Scientist: The target is a PD-(D/E)XK nuclease superfamily protein from Pseudomonadota: MVIGEVNIQTLLDEFVDEQAQLFRNDVSEQAISHLLAMKFASYFPVWDIDCEYSRKMEVVKRLIYAVSPTGEARERNVVPDIIIHRRMTNDNLLAVEIKKSTNQEHSFKDQAKLAAFREQLGYQHSLFIRFLTGVDDVGFVELDWK

The starting design is a 72-residue minibinder: MSEKEIRKRVIAELKRAIKRLLEGINELEEMKEKVGEGSELSEELEEIIEVLESMIMFFAFLVVDLMDEEDQ

Structure prediction before any mutation:
């Protein structure tokens, strides 16, 4: 798994090692996504890294809510956990979805979202990660690179 | 028509498109709920919904970026 000179497997291995105690304690997927986005930002300095909590995504979510047809307070999460792209361009590099091993939910919805981003929005790659958490020997249950 | 007026019109049309996509997704979600989780049709509806959501995200990004340029 390599994008340019960045080895994604190495990045992920470093991430798990750096955050091993949090993974042992079964930290929330939200916290993992945020920390992983910061890790990607250090490796991809000329790219835009957006996650659910980025300022750009907050504006996007408010826009979608404002145009909603029923006026419901229902939020709709239309983005993957992390995207790497260049804003205002068609340079769409990587879309990432994550789950923890302690979350037994099937990955079908995650995989469908990643496929839509590759096929409809031209994302060059997608990555689904299921982290092994809540045990002493943390790591990965699943790494699905496309 | 000026470039500024065109930009405002494009923003308005993209917002309208997002609203119509959300309306369609709501209908598909209702059908998915009626079919029941785990069926083959439910999975097909989810795939369709995810495609539509990807377009909403793309249009929303365009709207936000066009609005930021307007502030220049």
């Amino acid at each position: 798994m390599v994008i340019g000179e960045v080895n994604i497997q190495t990045l992920l291995d470093e991430f798990v090692d750096e955050q091993a105690q949090l993974f042992r304690n079964d930290v929330s997927e939200q916290a993992i996504s945020h920390l992983l986005a910061m890790k990607f930002a250090s490796y991809f300095p000329v790219w835009d890294i957006d996650c659910e909590y980025s300022r750009k995504m907050e504006v996007v979510k408010r826009l979608i809510y404002a145009v909603s047809p029923t006026g419901e307070a229902r939020e709709r999460n239309v983005v993957p956990d992390i995207i790497i792209h260049r804003r205002m361009t068609n340079d769409n590099l990587l879309a990432v979805e994550i789950k923890k091993s302690t979350n037994q939910e099937h990955s079908f919805k995650d995989q469908a979202k990643l496929a839509a981003f590759r096929e409809q929005l031209g994302y060059q790659h997608s990555l689904f990660i299921r982290f092994l958490t809540g045990v002493d020997d943390v790591g990965f249950v699943e790494l699905d690179w496309k | 028509m000026s470039e500024k007026e065109i930009r405002k019109r494009v923003i308005a049309e993209l917002k309208r498109a997002i609203k119509r996509l959300l309306e369609g997704i709501n209908e598909l979600e209702e059908m998915k709920e009626k079919v029941g989780e785990g069926s083959e049709l439910s999975e097909e509806l989810e795939e369709i919904i995810e495609v539509l959501e990807s377009m909403i995200m793309f249009f929303a990004f365009l709207v936000v970026d066009l609005m930021d340029e307007e502030d220049q």

Where do they meet?

Colleague: The binder's first helix lies against target Leu63, Ile64, Val67 and Pro69. Its second runs from target Phe108 past Val78, Phe117 and Leu121 to Lys56 and Met88. All the structures and effects here are computed predictions, not measurements.

Scientist: Is binder Phe61 to Trp expected to enhance or reduce affinity?

Colleague: Expected to reduce it sharply, with no reliable placement on the target. Phe61, in the second helix, nestles among target Lys56, Met57, Val60, Ile83 and His85, where a larger ring probably cannot fit.

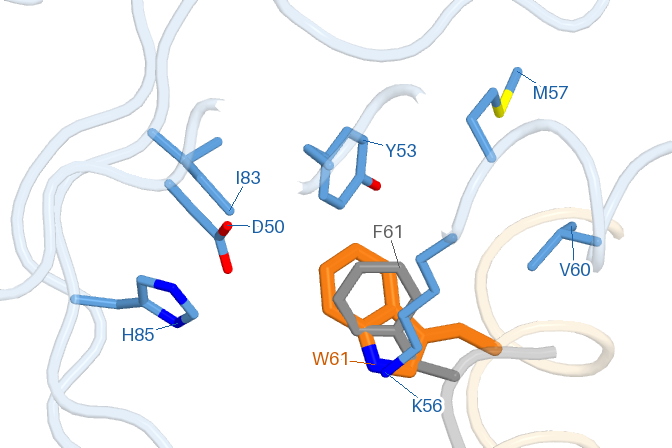
Binder Phe61 to Trp near target Lys56, Met57 and His85, with the old side chain gray, the new orange and target residues blue. Dashes in these pictures mark polar contacts in a single prediction; only those that persist from model to model count as bonds in the text.

Scientist: Is the candidate with Glu46 to Arg and Glu69 to Arg worth pursuing?

Colleague: No, predicted binding is far worse, and the pose is uncertain. Glu46 touches target Phe108 and Lys109, and Glu69 touches target Met88. Arg46 might repel Lys109, but either mutation could be responsible.

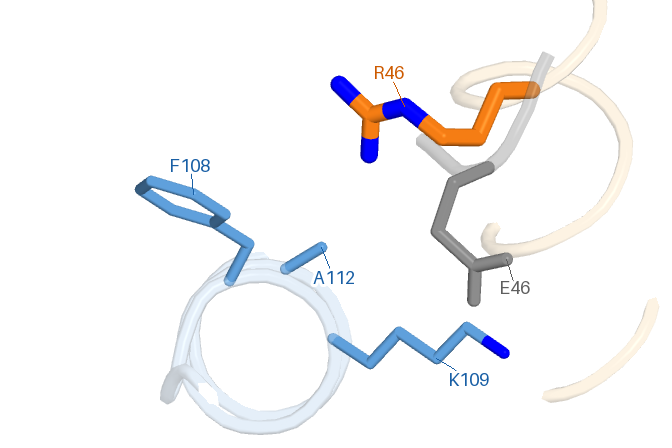
Binder Glu46 to Arg beside target Phe108 and Lys109.

Scientist: Does Leu22 to Gln with Glu47 to Asp weaken or strengthen the association?

Colleague: It greatly weakens the predicted association, leaving no dependable pose. Leu22, in the first helix, covers target Ile64 and Pro69, which may suit a polar amide poorly. Shortening Glu47 could also cost its contact with target Phe108.

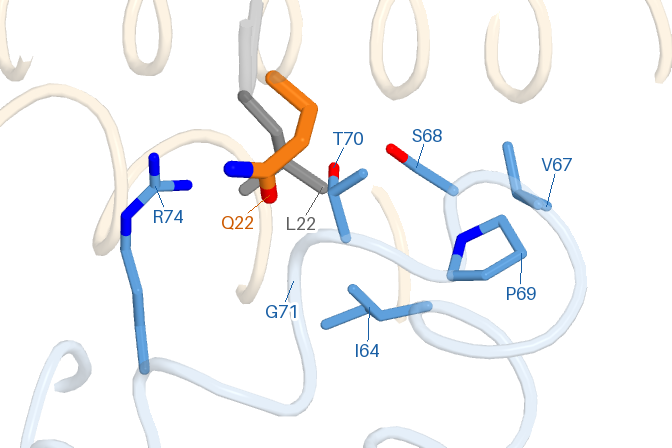
Binder Leu22 to Gln near target Ile64, Val67 and Pro69.

Scientist: What is expected of Asn26 to Asp?

Colleague: Enhanced affinity, so this becomes the parent sequence. Asn26, in the first helix, only grazes the target stretch from Pro69 to Arg76. Aspartate is similar in size but negative, and its new salt bridge with target Arg74 plausibly explains the gain.

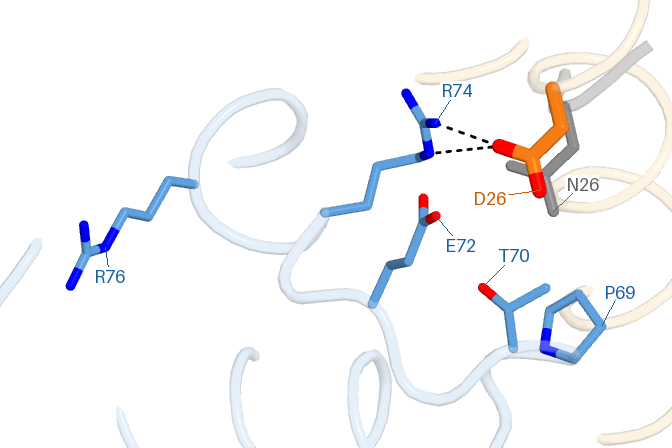
Binder Asn26 to Asp near target Arg74 and Arg76.

Scientist: Is Ile25 to Asp with Glu43 to Leu worth taking further?

Colleague: No, it is predicted to bind much worse, without a settled pose. Ile25 rests against target Arg74, and Glu43 against target Phe108. Despite the nearby arginine, position 25 may need hydrophobic bulk, though the two effects cannot be separated.

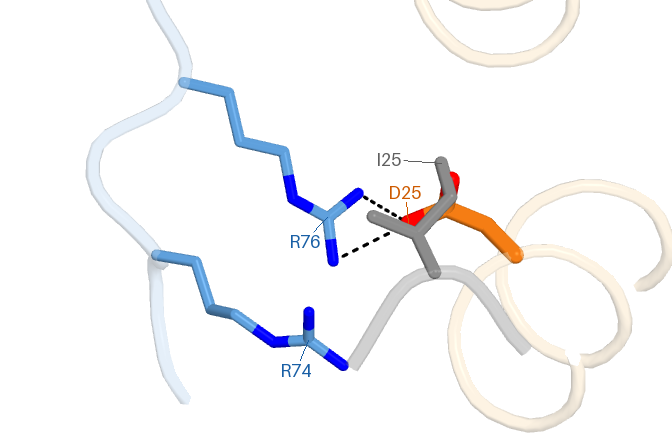
Binder Ile25 to Asp beside target Arg74 and Arg76.

Scientist: Do Glu23 to Lys and Val64 to Pro loosen or tighten the complex?

Colleague: They loosen it severely in the prediction, and its arrangement becomes uncertain. Glu23 touches target Pro69, while Val64 sits against target Lys56, Val59 and Val60. Proline may distort the second helix, although the charge reversal could contribute.

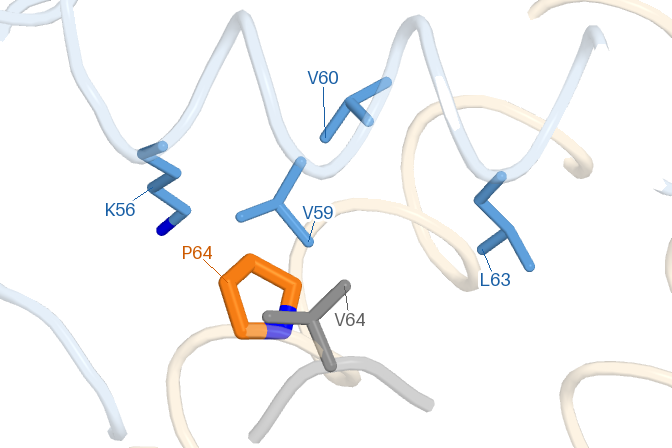
Binder Val64 to Pro near target Lys56, Val59 and Val60.

Scientist: Should Glu50 to Arg with Ser54 to Asp raise or lower affinity?

Colleague: A steep drop is expected, with no trustworthy pose. Glu50 meets target Ala112 and Lys113, and Ser54 meets target Ala116, Phe117 and Leu121. Arginine could repel that lysine, and aspartate would probably bury a charge among nonpolar groups.

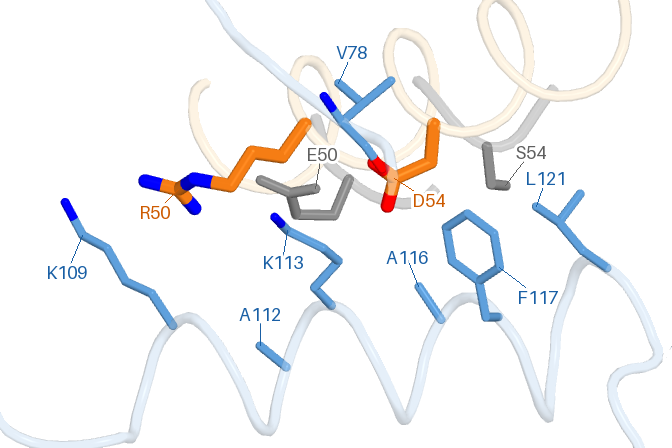
Binder Glu50 to Arg and Ser54 to Asp near target Lys113, Ala116 and Phe117.

Scientist: Is Ala60 to Tyr worth pursuing?

Colleague: No, computed binding is far poorer, and the binder finds no clear position. Ala60, in the second helix, lies against target Ile64, apparently with too little room for an aromatic ring.

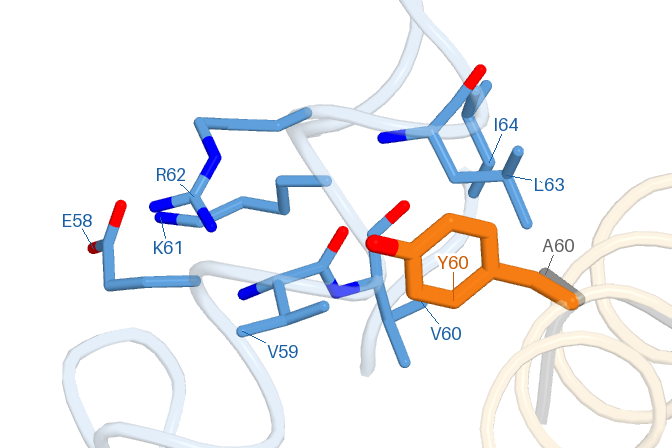
Binder Ala60 to Tyr, overlaid on the earlier design's pose, near target Val60, Leu63 and Ile64.

Scientist: Does Glu46 to Gln with Glu50 to Ala weaken or strengthen binding?

Colleague: It strengthens predicted binding, and both mutations enter the parent sequence. Gln46 keeps target Phe108 and Lys109, while Ala50 keeps target Ala112 and loses Lys113. Removing acids near lysines is not an obvious benefit, but neutral groups may be easier to bury here.

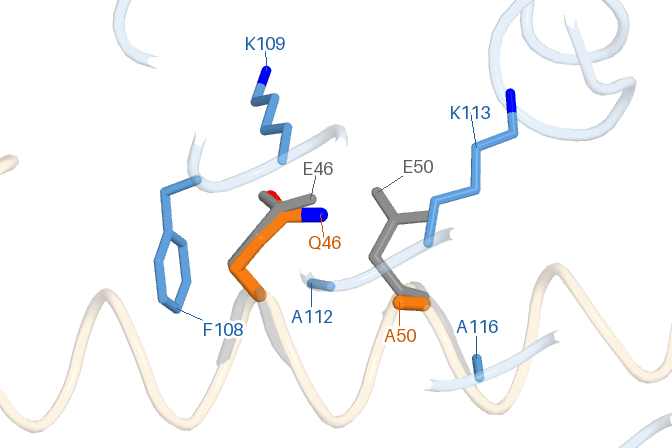
Binder Glu46 to Gln and Glu50 to Ala near target Phe108, Lys109 and Ala112.

Scientist: Is Val51 to Ala expected to enhance or reduce affinity?

Colleague: Expected to do neither, so the parent sequence stays. Both side chains reach target Gln120 from the second helix, suggesting that valine's extra bulk adds little.

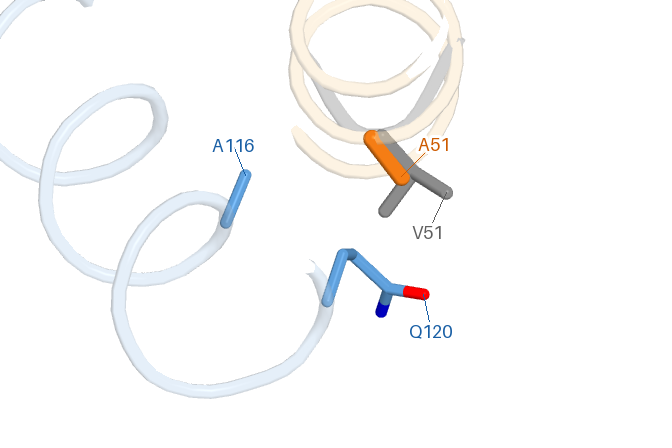
Binder Val51 to Ala beside target Ala116 and Gln120.

Scientist: Is Ile56 to Met a candidate to pursue?

Colleague: No, it is predicted to bind far worse. Ile56, in the second helix, spans target Ile64 and Val78, whereas methionine keeps only Val78. A branched side chain may fill that space better, though contacts also shift elsewhere.

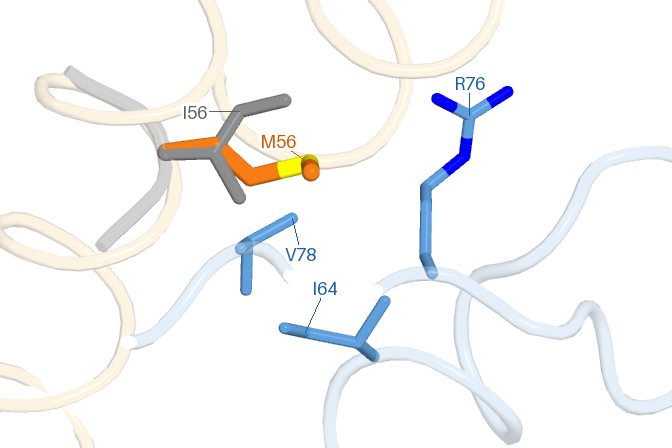
Binder Ile56 to Met near target Ile64 and Val78.

Scientist: How do Glu53 to Phe and Met55 to Thr affect the association?

Colleague: They are predicted to weaken it greatly, leaving the pose unresolved. Glu53 lies along target Asn77 and Val78, and Met55 reaches target Gln120. The ring might crowd the target, or threonine, a poorer helix former, might unsettle the binder.

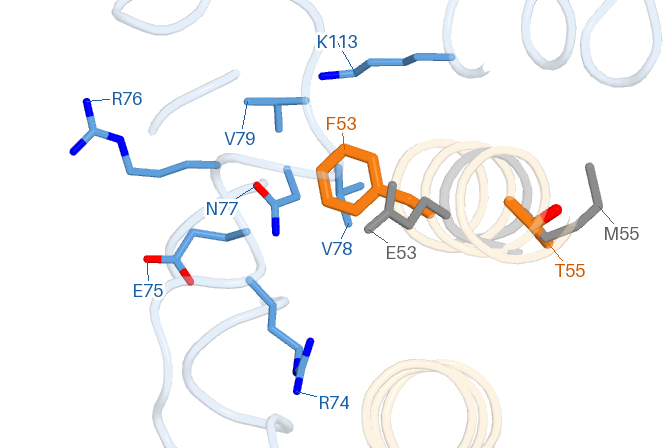
Binder Glu53 to Phe and Met55 to Thr, overlaid on the earlier design's pose, near target Asn77 and Val78.

Scientist: Should affinity rise or fall with Glu43 to Lys and Met57 to Phe?

Colleague: It is expected to rise, and both are carried forward. Lys43 keeps the contact with target Phe108. Binder Phe57 retains target Met57, Val78, Val79, Pro80 and Phe117 and adds Ile83, so it may fill this hydrophobic pocket better. Binder Asp68 also gains a salt bridge with target Lys56. Neither mutation can take sole credit.

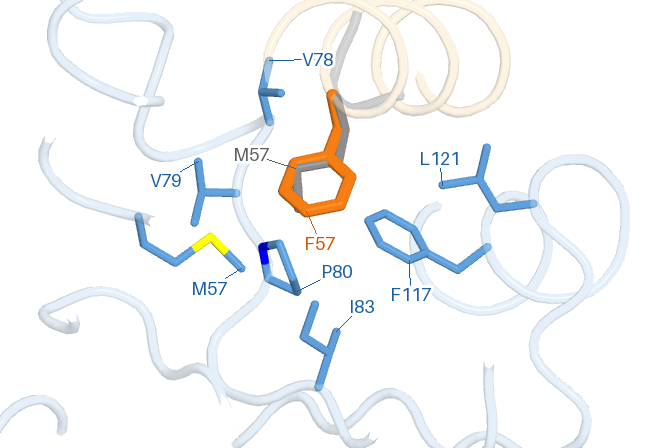
Binder Met57 to Phe among target Val78, Pro80, Ile83 and Phe117.

Scientist: Is Val51 to Ala with Ile56 to Val worth adopting?

Colleague: Not for binding, which is predicted to be about the same, so neither is kept. Ala51 still touches target Gln120. Unlike methionine, Val56 holds both target Ile64 and Val78, consistent with a preference for branching.

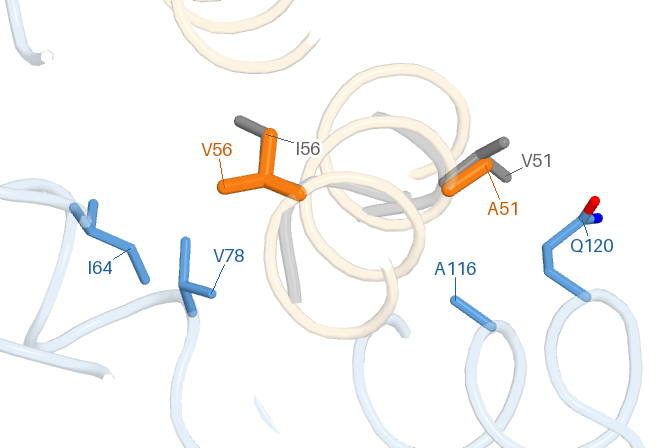
Binder Val51 to Ala and Ile56 to Val near target Gln120, Ile64 and Val78.

Scientist: Does Ser54 to Ala weaken or strengthen the association?

Colleague: Neither appreciably, in the prediction, and serine stays. Alanine meets the same target Ala116, Phe117 and Leu121, so the hydroxyl seems dispensable.

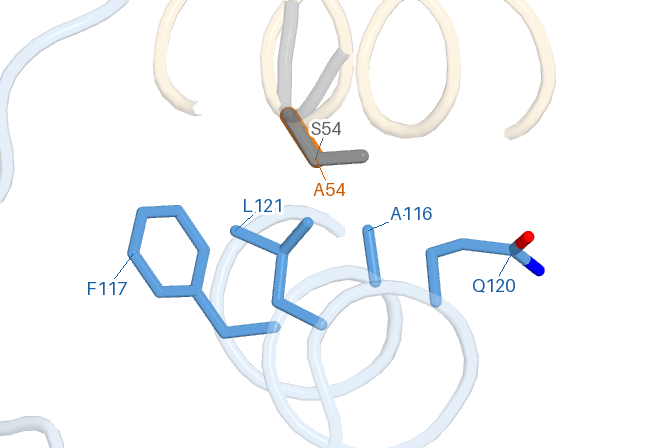
Binder Ser54 to Ala near target Ala116, Phe117 and Leu121.

Scientist: Are Glu47 to Arg and Phe61 to Met expected to enhance or reduce affinity?

Colleague: Expected to enhance it, and both are kept. Glu47 only brushes target Phe108, while arginine lies against it, perhaps forming a cation–π interaction. Met61 keeps target Lys56 and Met57 but gives up Val60 and His85, and binder Asp68 loses its salt bridge. Better packing at 47 may outweigh those losses, or flexible methionine may fit more easily.

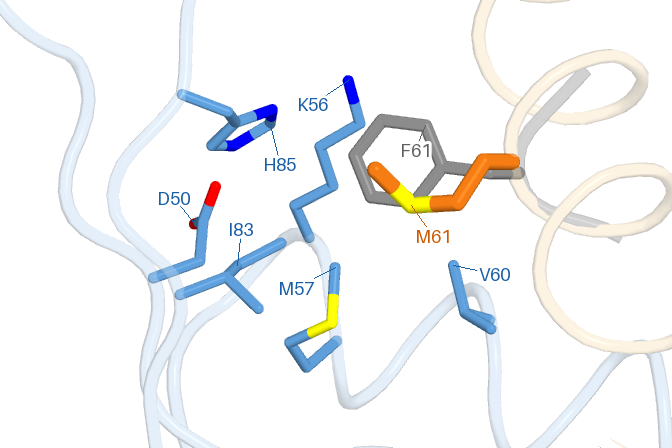
Binder Phe61 to Met near target Lys56, Met57, Val60 and His85.

Scientist: Which design is best overall?

Colleague: That last candidate, with Asp26, Lys43, Gln46, Arg47, Ala50, Phe57 and Met61. It is predicted to bind far better than the starting design, with a confidently modelled interface: MSEKEIRKRVIAELKRAIKRLLEGIDELEEMKEKVGEGSELSKELQRIIAVLESMIFFFAMLVVDLMDEEDQ

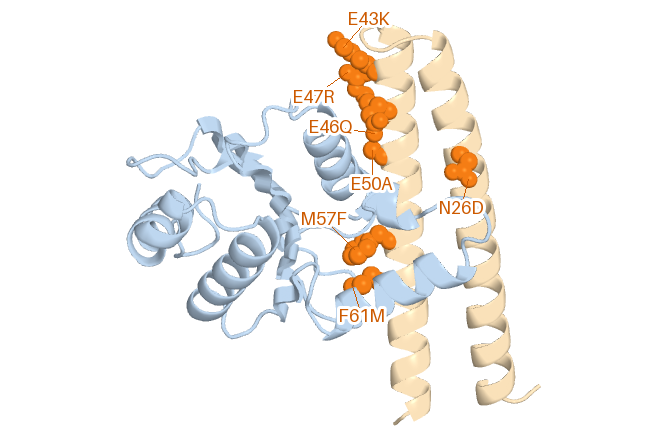
The final complex, with the target pale blue, the binder pale orange and side chains that differ from the start as orange spheres.

Scientist: So what does this target want from a binder?

Colleague: The predictions favor a hydrophobic core on the second helix: Phe57 in the pocket by target Val78, Ile83 and Phe117, a branched residue at 56, small ones at 54 and 60, and Met61 and Val64 near target Lys56. The first helix supplies Leu22 and Ile25 for packing, plus an acid at 26, which pairs with target Arg76 in the final complex. Around target Phe108 and Ala112, they favor Lys43 and Arg47 with neutral residues at 46 and 50, though these changes all come in pairs.

They disfavor Trp61, Tyr60 and Met56 individually. On the less certain evidence of paired mutations, they also argue against proline at 64, arginine at 46 or 50, aspartate at 25 or 54, and glutamine at 22.